# Antibody recognition of tRNA 2-thiouridine synthesizing protein A

The target was tRNA 2-thiouridine synthesizing protein A from Halobacteria.

Target sequence: MECVDVTGEVCPRPALIVRRRLSDLEPDDELLVRGDYPPAKRNLRRTCTKHGYDVEDRPPSEDRDGGFELLIRPTEAAGSRRRAEDDDRR

Starting antibody Fv, with heavy and light chains each numbered sequentially: VH: EVQLVESGGGLVQPGRSLRLSCTASGFTFSSYNMSWVRQAPGKGLEWVAEISSPTPTIHTEYAESVKGRFTISRDDSKSIVYLQMNSLRTEDTALYYCTRLSEEEDISTGWIFDYMDVWGKGTTVTVSS VL: DIQMTQSPSSVSASVGDRVTITCRASQSIGSFLNWYQQKPGKAPKLLIYAASSLQSGVPSRFSGSGSGTDFTLTISSLQPEDFASYFCQQAATDVLTFGGGTKVEME

Structure prediction before any mutation:
């Protein structure tokens, strides 16, 4: 499992950071994302879902008021879409 | 022409169930997130529930006031959104709107802004003893 | 949940007036704020998304501004068809919320 913490980051940085890490993620691996900016959570879910990743909410600890954790994992749809996009571009 | 048509409203007693339907036409239904918004008589708007497009997986969200009682679902082969309303209360009395969520991506940032750009005329639910 | 406080709750105005409606979020929502218009007996209609972007077909007398927690809808010169209720709505978090509404009515 790979982890990334975008706590303290504001738009647009959380989405950019996560998309870069996802591009390097092994097909059988998962990415755990932690952050504290509410718009980033909703946007990360939508961005990742748009690119075919499964997104699971993990409840934050009670000590992290307003924080979030998302578990992002590849699906067969994500794998197929990534290969097709790479082929079209390269 | 893009249209959303709600149906299934009616008068029911507290504790009963009702299922609303929203039939969509004029757009690629499976590509859009959908939601329900309600408005009690003489009151403002209250968001109720949202359902994502089905690919890769369906995601749903609910207002706290309805969580555990209401279930949003979709049948993409029929272009219909449903709202199953269980354990109805008098405070659920409202005009229920079906809405389409469109999104705008800022290409430079990857940010996605969404908004309810299409609304149905609504279907009335009255919960009264 | 993010609370949206909208003010005023109502305003009496005349055709030609400049009308300003404010919306305040209980925490920062960036620019994830929409404005809707609702005429009596009709469904709401989108006016502005992303705080300041005008929806297609909406007259240029409508404008939105703000970011973070404080947002404003302005009607630069009120027209007869603008007497309606106006609602802000945040789309920043997974649980969406509307403001309480502002009724713009004829003086």
């Amino acid at each position: 499992m790979e982890c990334v913490d975008v706590t303290g980051e504001v738009c647009p940085r959380p989405a950019l950071i996560v998309r870069r890490r996802l591009s390097d993620l092994e097909p059988d691996d998962e990415l755990l994302v932690r952050g504290d900016y509410p718009p980033a959570k909703r946007n990360l879910r939508r961005t990742c879902t748009k690119h075919g990743y499964d997104v699971e909410d993990r409840p934050p600890s009670e000590d992290r008021d307003g924080g979030f954790e998302l578990l992002i994992r590849p699906t067969e749809a994500a794998g197929s879409r990534r290969r097709a996009e790479d082929d079209d571009r390269r | 022409e893009v249209q959303l048509v709600e149906s299934g409203g009616g008068l029911v007693q507290p504790g009963r169930s009702l299922r609303l339907s929203c039939t969509a036409s004029g757009f690629t239904f499976s590509s859009y997130n959908m939601s329900w918004v309600r408005q009690a008589p003489g009151k403002g708007l209250e968001w109720v529930a949202e359902i994502s497009s089905p690919t890769p997986t369906i995601h749903t969200e609910y207002a706290e006031s309805v969580k555990g009682r209401f279930t949003i679902s979709r049948d993409d082969s029929k272009s219909i959104v449903y709202l199953q309303m269980n354990s109805l209360r008098t405070e659920d009395t409202a005009l229920y709107y079906c809405t389409r969520l469109s999104e705008e991506e800022d290409i430079s940032t990857g940010w996605i802004f969404d908004y309810m750009d299409v609304w149905g005329k609504g279907t009335t639910v009255t919960v009264s003893s | 949940d993010i609370q949206m406080t909208q003010s005023p709750s109502s305003v009496s105005a005349s055709v030609g007036d400049r009308v300003t409606i404010t919306c305040r979020a209980s925490q920062s929502i960036g620019s994830f704020l929409n404005w809707y218009q609702q005429k009596p007996g009709k469904a709401p209609k989108l006016l502005i998304y992303a705080a300041s972007s005008l929806q297609s077909g909406v007259p240029s007398r409508f404008s939105g501004s703000g970011s973070g927690t404080d947002f404003t809808l302005t009607i630069s010169s009120l027209q007869p068809e603008d007497f309606a209720s106006y609602f802000c709505q945040q789309a920043a978090t997974d649980v969406l919320t509307f403001g309480g509404g502002t009724k713009v009515e004829m003086e």

All structures and binding effects described here were inferred by computation, not measured.

## Around target Arg42, Arg46 and Asp54

The first change, heavy p.Asn33Asp in CDR-H1, was predicted to be neutral. Asparagine had only grazed target Arg46, whereas aspartate formed a salt bridge with it. Heavy His59 meanwhile lost its hydrogen bond to target Arg45, which may have offset the gain. The starting design was kept.

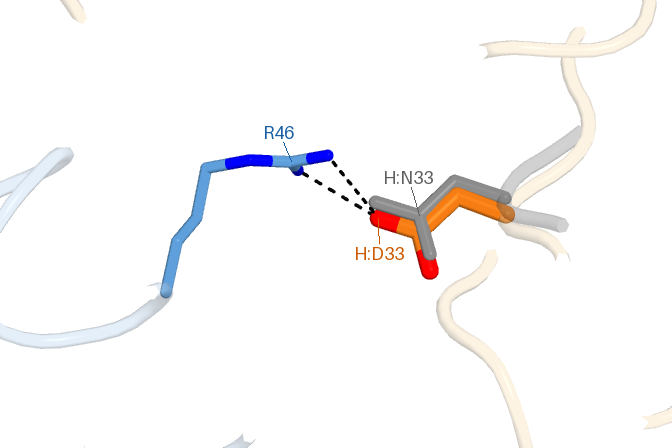
Heavy p.Asn33Asp beside target Arg46, with the old side chain in gray, the new one in orange and the target in blue. In every panel, a dashed line is a polar contact in that particular model; only those that persist from model to model count as bonds in the text.

Light p.Leu96Tyr, in CDR-L3, scored about level with the start and was set aside. The larger, polar tyrosine lay against target Arg42 and hydrogen-bonded to it, where leucine had hardly reached. This looked like another trade, since the salt bridge from heavy Glu50 to target Arg46 and the hydrogen bond from heavy His59 to target Arg45 disappeared.

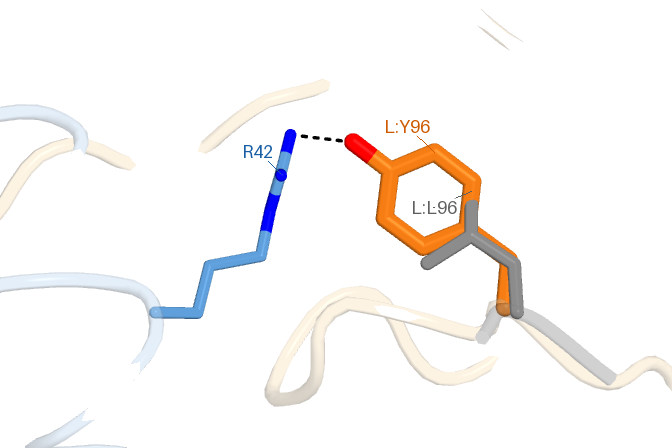
Light p.Leu96Tyr with target Arg42.

In CDR-H2, heavy p.Thr57Gln was predicted to be tolerated, without advantage. Threonine's hydrogen bond to target Asp54 gave way to glancing contact with Asp54 and Val55, and heavy Trp111 lost its packing against target Tyr37. Neither interaction seemed decisive, and threonine stayed.

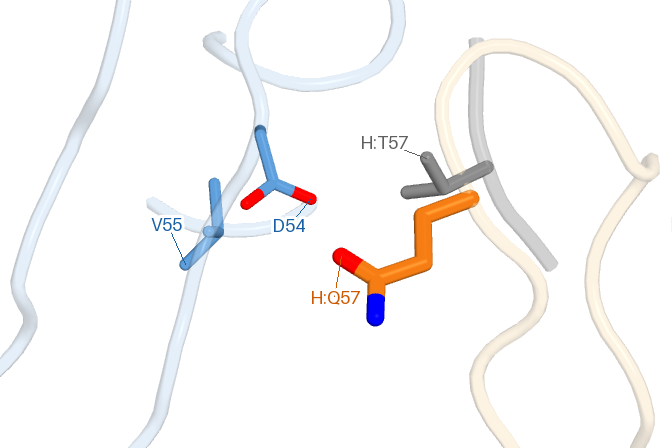
Heavy p.Thr57Gln near target Asp54 and Val55.

## CDR-H3 and the neighboring light-chain loops

Heavy p.Ser108Asn made no appreciable difference in silico and was not kept. Neither residue held a steady contact with the target from this CDR-H3 position, so there was probably little to gain or lose.

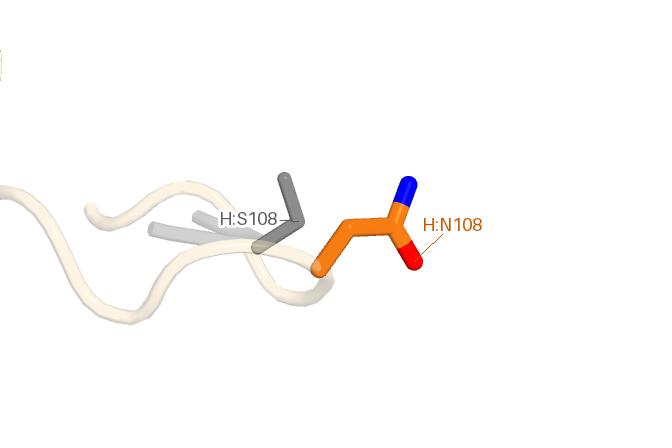
Heavy p.Ser108Asn, with no target residue close enough to be drawn.

The variant with light p.Thr93Gln was predicted to bind about as well as the start. Both residues hydrogen-bonded to target Arg42 through the backbone, an interaction that need not depend on the identity of the side chain.

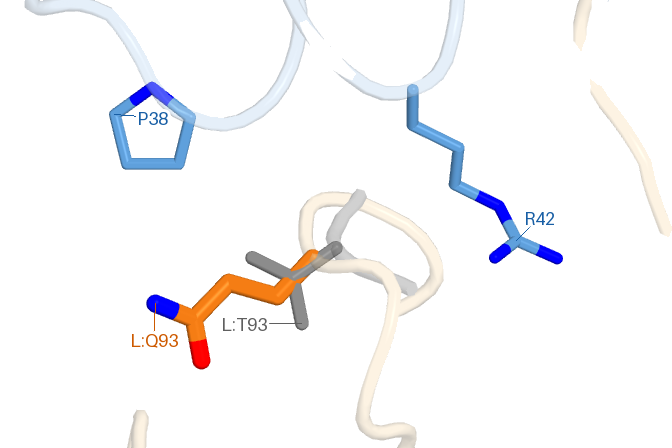
Light p.Thr93Gln with target Pro38 and Arg42.

Together, heavy p.Ile112Leu and light p.Ser28Pro were predicted to be neutral. Leucine preserved isoleucine's backbone hydrogen bond to target Asn43 and its packing against Arg46 and Thr47, adding a backbone bond to Arg46 and contact with Lys50. In CDR-L1, proline gave up serine's faint contact with target Tyr37 and Pro39. The start remained the best design so far.

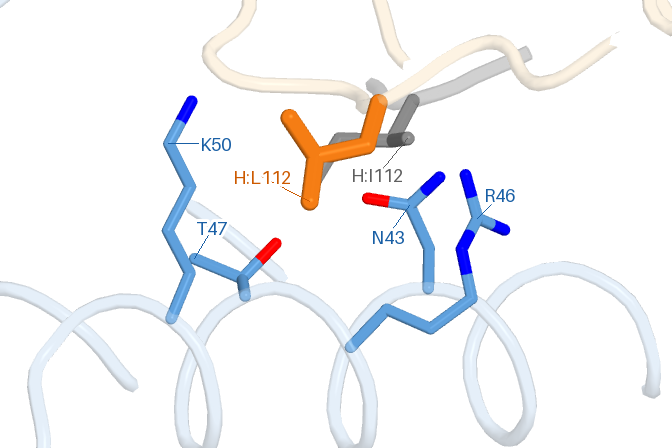
Heavy p.Ile112Leu among target Asn43, Arg46, Thr47 and Lys50.

A variant combining heavy p.Gly110Trp and heavy p.Trp111Asn outperformed the start in silico and became the best design so far. Glycine had merely brushed target Arg19, Asn43 and Thr47. The new tryptophan settled against target Arg19, Leu22, Thr47 and His51, hydrogen-bonded to His51 and made a backbone bond to Asn43. Next door, the old tryptophan had covered target Cys11, Tyr37 and Asn43; asparagine instead contacted Pro12 and Asn43, hydrogen-bonding to the latter.

Elsewhere, heavy Glu105 gained hydrogen bonds to target Thr47 and His51 and packing against Lys50. Heavy Glu50 lost its salt bridges to target Arg42 and Arg46, and heavy Pro56 its contact with target Gly52. A broad indole ring spanning helical parts of the target plausibly outweighed these losses, but neither change was tested alone, so the credit belonged to the pair.

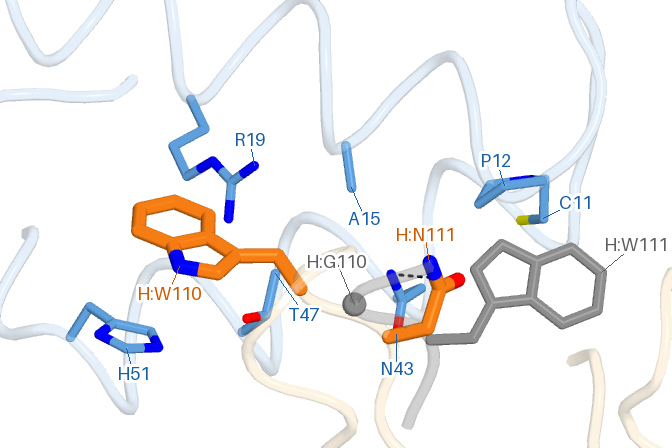
Heavy p.Gly110Trp and p.Trp111Asn with target residues including Pro12, Arg19, Asn43, Thr47 and His51.

On that background, heavy p.Asn111Gln was predicted to be beneficial and was carried forward. Glutamine, longer by a methylene group, stayed against target Pro12 but lost asparagine's packing and hydrogen bond with target Asn43. The contacts did not explain the improvement.

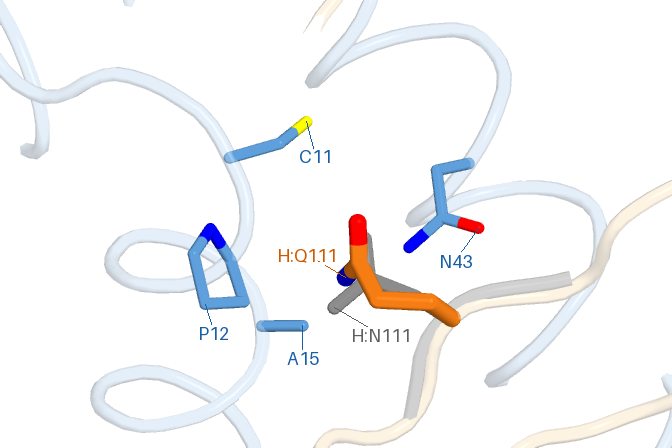
Heavy p.Asn111Gln with target Cys11, Pro12, Ala15 and Asn43.

## The flanks near target Pro12, Arg19 and Pro39

Heavy p.Pro56Asn with heavy p.Thr109Ser scored on a par with the best design so far, and neither was adopted. Packing against target Thr49 loosened at heavy position 56, while serine, lacking threonine's methyl group, only skimmed target Pro12, Ala15 and Leu16. A new backbone hydrogen bond between heavy Trp110 and target Thr47 may have compensated.

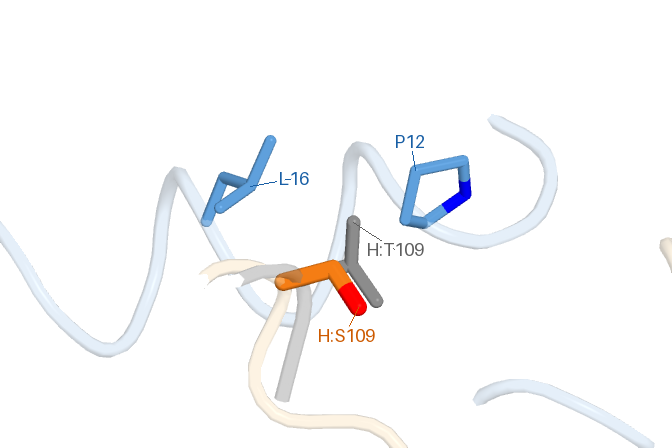
Heavy p.Thr109Ser near target Pro12 and Leu16.

Pairing heavy p.Ser108Gly with light p.Thr93Glu was predicted to be neutral, so both were left behind. Heavy Ser108 by now made a backbone hydrogen bond to target Arg19, which glycine preserved. Glutamate likewise kept the backbone bond to target Arg42, although it lost threonine's packing against target Pro38 and Pro39.

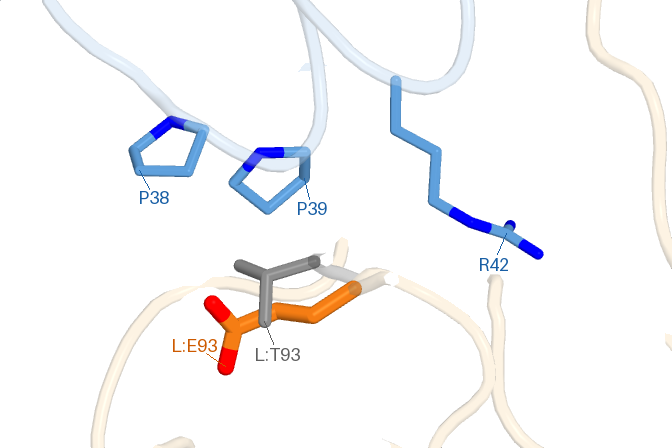
Light p.Thr93Glu with target Pro38, Pro39 and Arg42.

Light p.Phe32Leu, in CDR-L1, was predicted to bind neither better nor worse. The aromatic ring had rested against target Cys11 and Asn43, whereas leucine found no lasting contact, and light Ala91 lost its backbone bond to target Arg42. Why these losses carried no evident cost was unclear. Phenylalanine was retained.

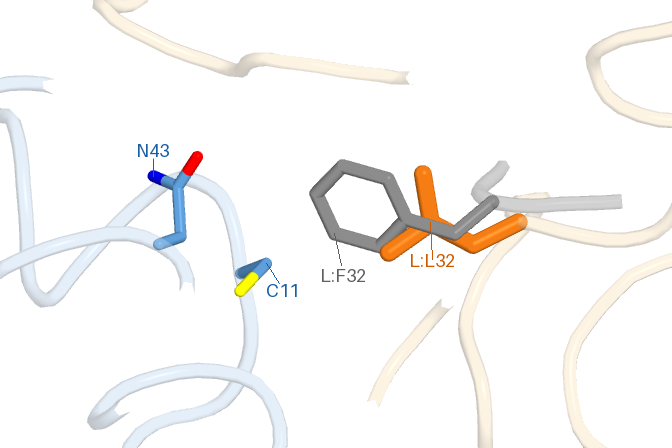
Light p.Phe32Leu near target Cys11 and Asn43.

Heavy p.Ser108Thr matched the best design so far in silico without replacing it. The backbone bond to target Arg19 persisted, and new packing between heavy Ile107 and target His51 apparently added little.

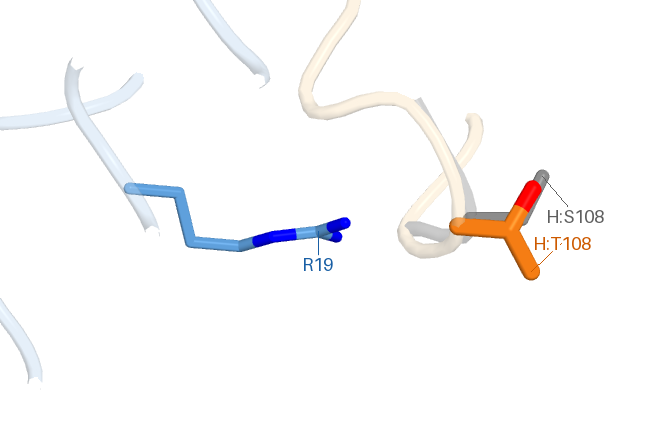
Heavy p.Ser108Thr beside target Arg19.

The combination of heavy p.Ser108Glu and light p.Gly30Trp was predicted to be tolerated, but offered no gain and was dropped. Glutamate kept the backbone bond to target Arg19 without forming a salt bridge. Tryptophan reached across target Cys11 and Pro12, where glycine had only grazed Tyr37. Adding an aromatic surface was thus no guarantee of improvement.

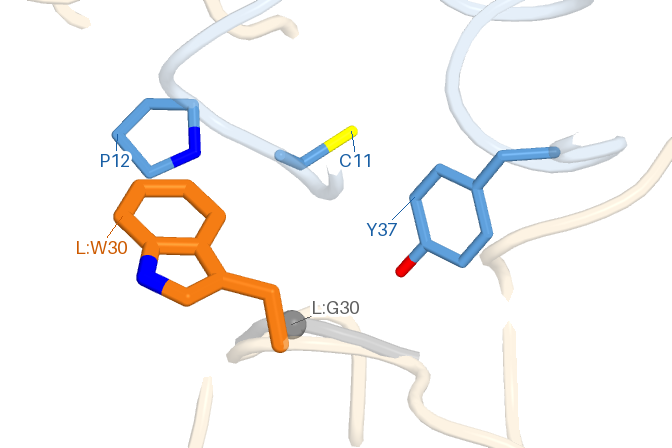
Light p.Gly30Trp with target Cys11, Pro12 and Tyr37.

## The basic helix face from target Arg42 to Lys50

Light p.Ala91Glu, in CDR-L3, scored about the same as the best design so far, and alanine stayed. Glutamate added a salt bridge to the existing backbone bond with target Arg42. Heavy Gln111 also gained contact with target Asn43, and light Ser28 with target Val10. The cost of stripping water from a carboxylate may have cancelled these gains.

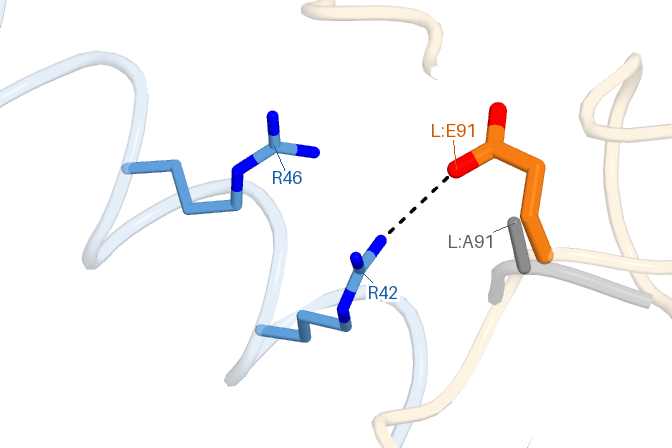
Light p.Ala91Glu with target Arg42 and Arg46.

Heavy p.Glu103Asn, in CDR-H3, scored above the best design so far and was adopted. A salt bridge with target Arg46 was replaced by a hydrogen bond to target Lys50. Heavy Thr57 regained its hydrogen bond to target Asp54, and heavy His59 its packing against target Arg45. Against this, heavy Glu61 approached the similarly charged target Asp57, and light Ala91 lost its backbone bond to target Arg42. With heavy Asp114 also pairing with target Arg46, the glutamate may have been redundant, and a shorter, neutral amide may have let the heavy chain seat more comfortably.

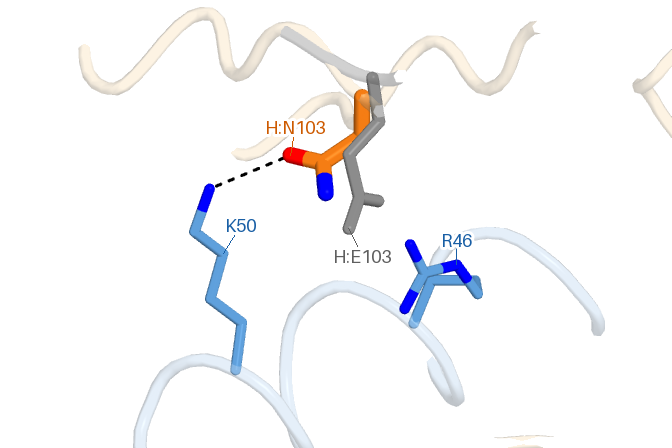
Heavy p.Glu103Asn with target Arg46 and Lys50.

## The CDR-H3 tip

Heavy p.Thr109Phe was predicted to be neutral and was not taken forward. The ring kept threonine's contact with target Pro12 and extended to Leu16. Together with the earlier serine variant, this suggested that side-chain size mattered little here.

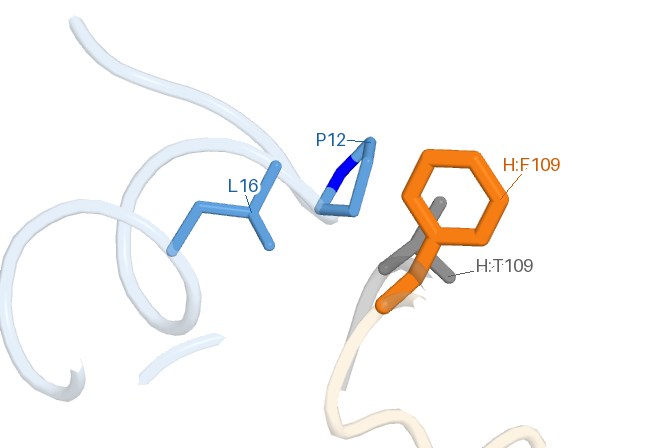
Heavy p.Thr109Phe beside target Pro12 and Leu16.

With heavy p.Ile107Leu and heavy p.Ile112Thr, predicted binding was essentially unchanged, and both isoleucines stayed. Leucine maintained the backbone bond to target Arg19. Threonine kept the backbone bond to target Asn43 and the packing against Arg46 and Lys50, but engaged Thr47 by hydrogen bonding instead of packing. Heavy Asn103 and Gln111 gained contact with target Lys50 and Asn43, respectively, perhaps balancing the loss of the salt bridge from heavy Glu105 to target Lys50.

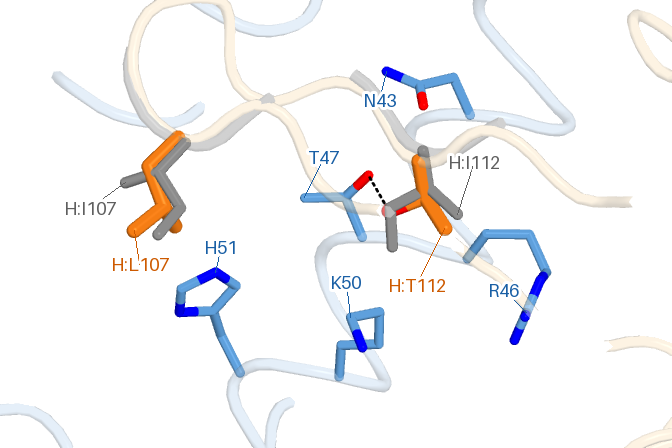
Heavy p.Ile112Thr and p.Ile107Leu with target Asn43, Arg46, Thr47, Lys50 and His51.

## The interface as a whole

The best design overall differed from the start by heavy p.Glu103Asn, p.Gly110Trp and p.Trp111Gln, all in CDR-H3. It was predicted to bind far better than the start, and its interface was modelled with confidence.

Final sequence: VH: EVQLVESGGGLVQPGRSLRLSCTASGFTFSSYNMSWVRQAPGKGLEWVAEISSPTPTIHTEYAESVKGRFTISRDDSKSIVYLQMNSLRTEDTALYYCTRLSNEEDISTWQIFDYMDVWGKGTTVTVSS VL: DIQMTQSPSSVSASVGDRVTITCRASQSIGSFLNWYQQKPGKAPKLLIYAASSLQSGVPSRFSGSGSGTDFTLTISSLQPEDFASYFCQQAATDVLTFGGGTKVEME

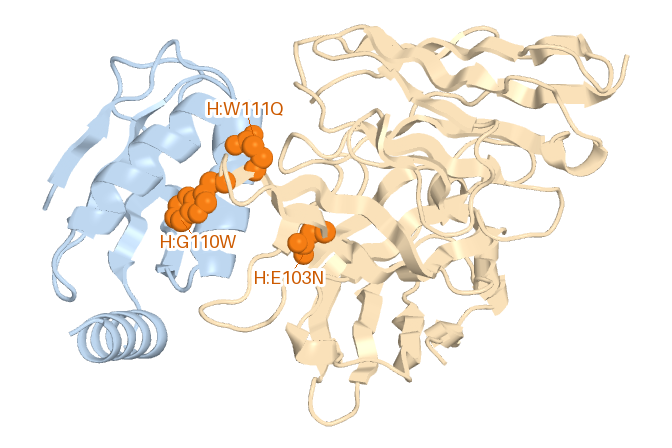
The final complex, with the target in pale blue, the binder in pale orange and side chains that differ from the start as orange spheres.

The predictions favored a CDR-H3 with tryptophan at heavy position 110, lying against target Arg19, Leu22, Thr47 and His51, accompanied by an amide at heavy 111, preferably glutamine. At heavy 103 they preferred neutral asparagine to glutamate.

Around this core, acidic side chains met the target's basic helix: heavy Asp114 paired with Arg42 and Arg46, heavy Glu50 with Arg42, heavy Glu105 with Lys50, and light Asp94 with Lys41 and Arg45. These positions were never varied, so their importance was inferred from contacts alone. Heavy Ile112 lay along the same helix, with leucine or threonine tolerated in paired changes, while light Phe32, Ala92 and Thr93 covered target Pro39. Heavy positions 108 and 109 accepted widely differing side chains.

No variant was predicted to be damaging, so the cautions concerned unproductive changes. Further acids facing target Arg42 or Arg46 brought no predicted benefit, nor did variants with extra aromatic bulk near target Pro12. The predictions favored a well-placed aromatic ring with neutral polar neighbors over simply adding charge or size.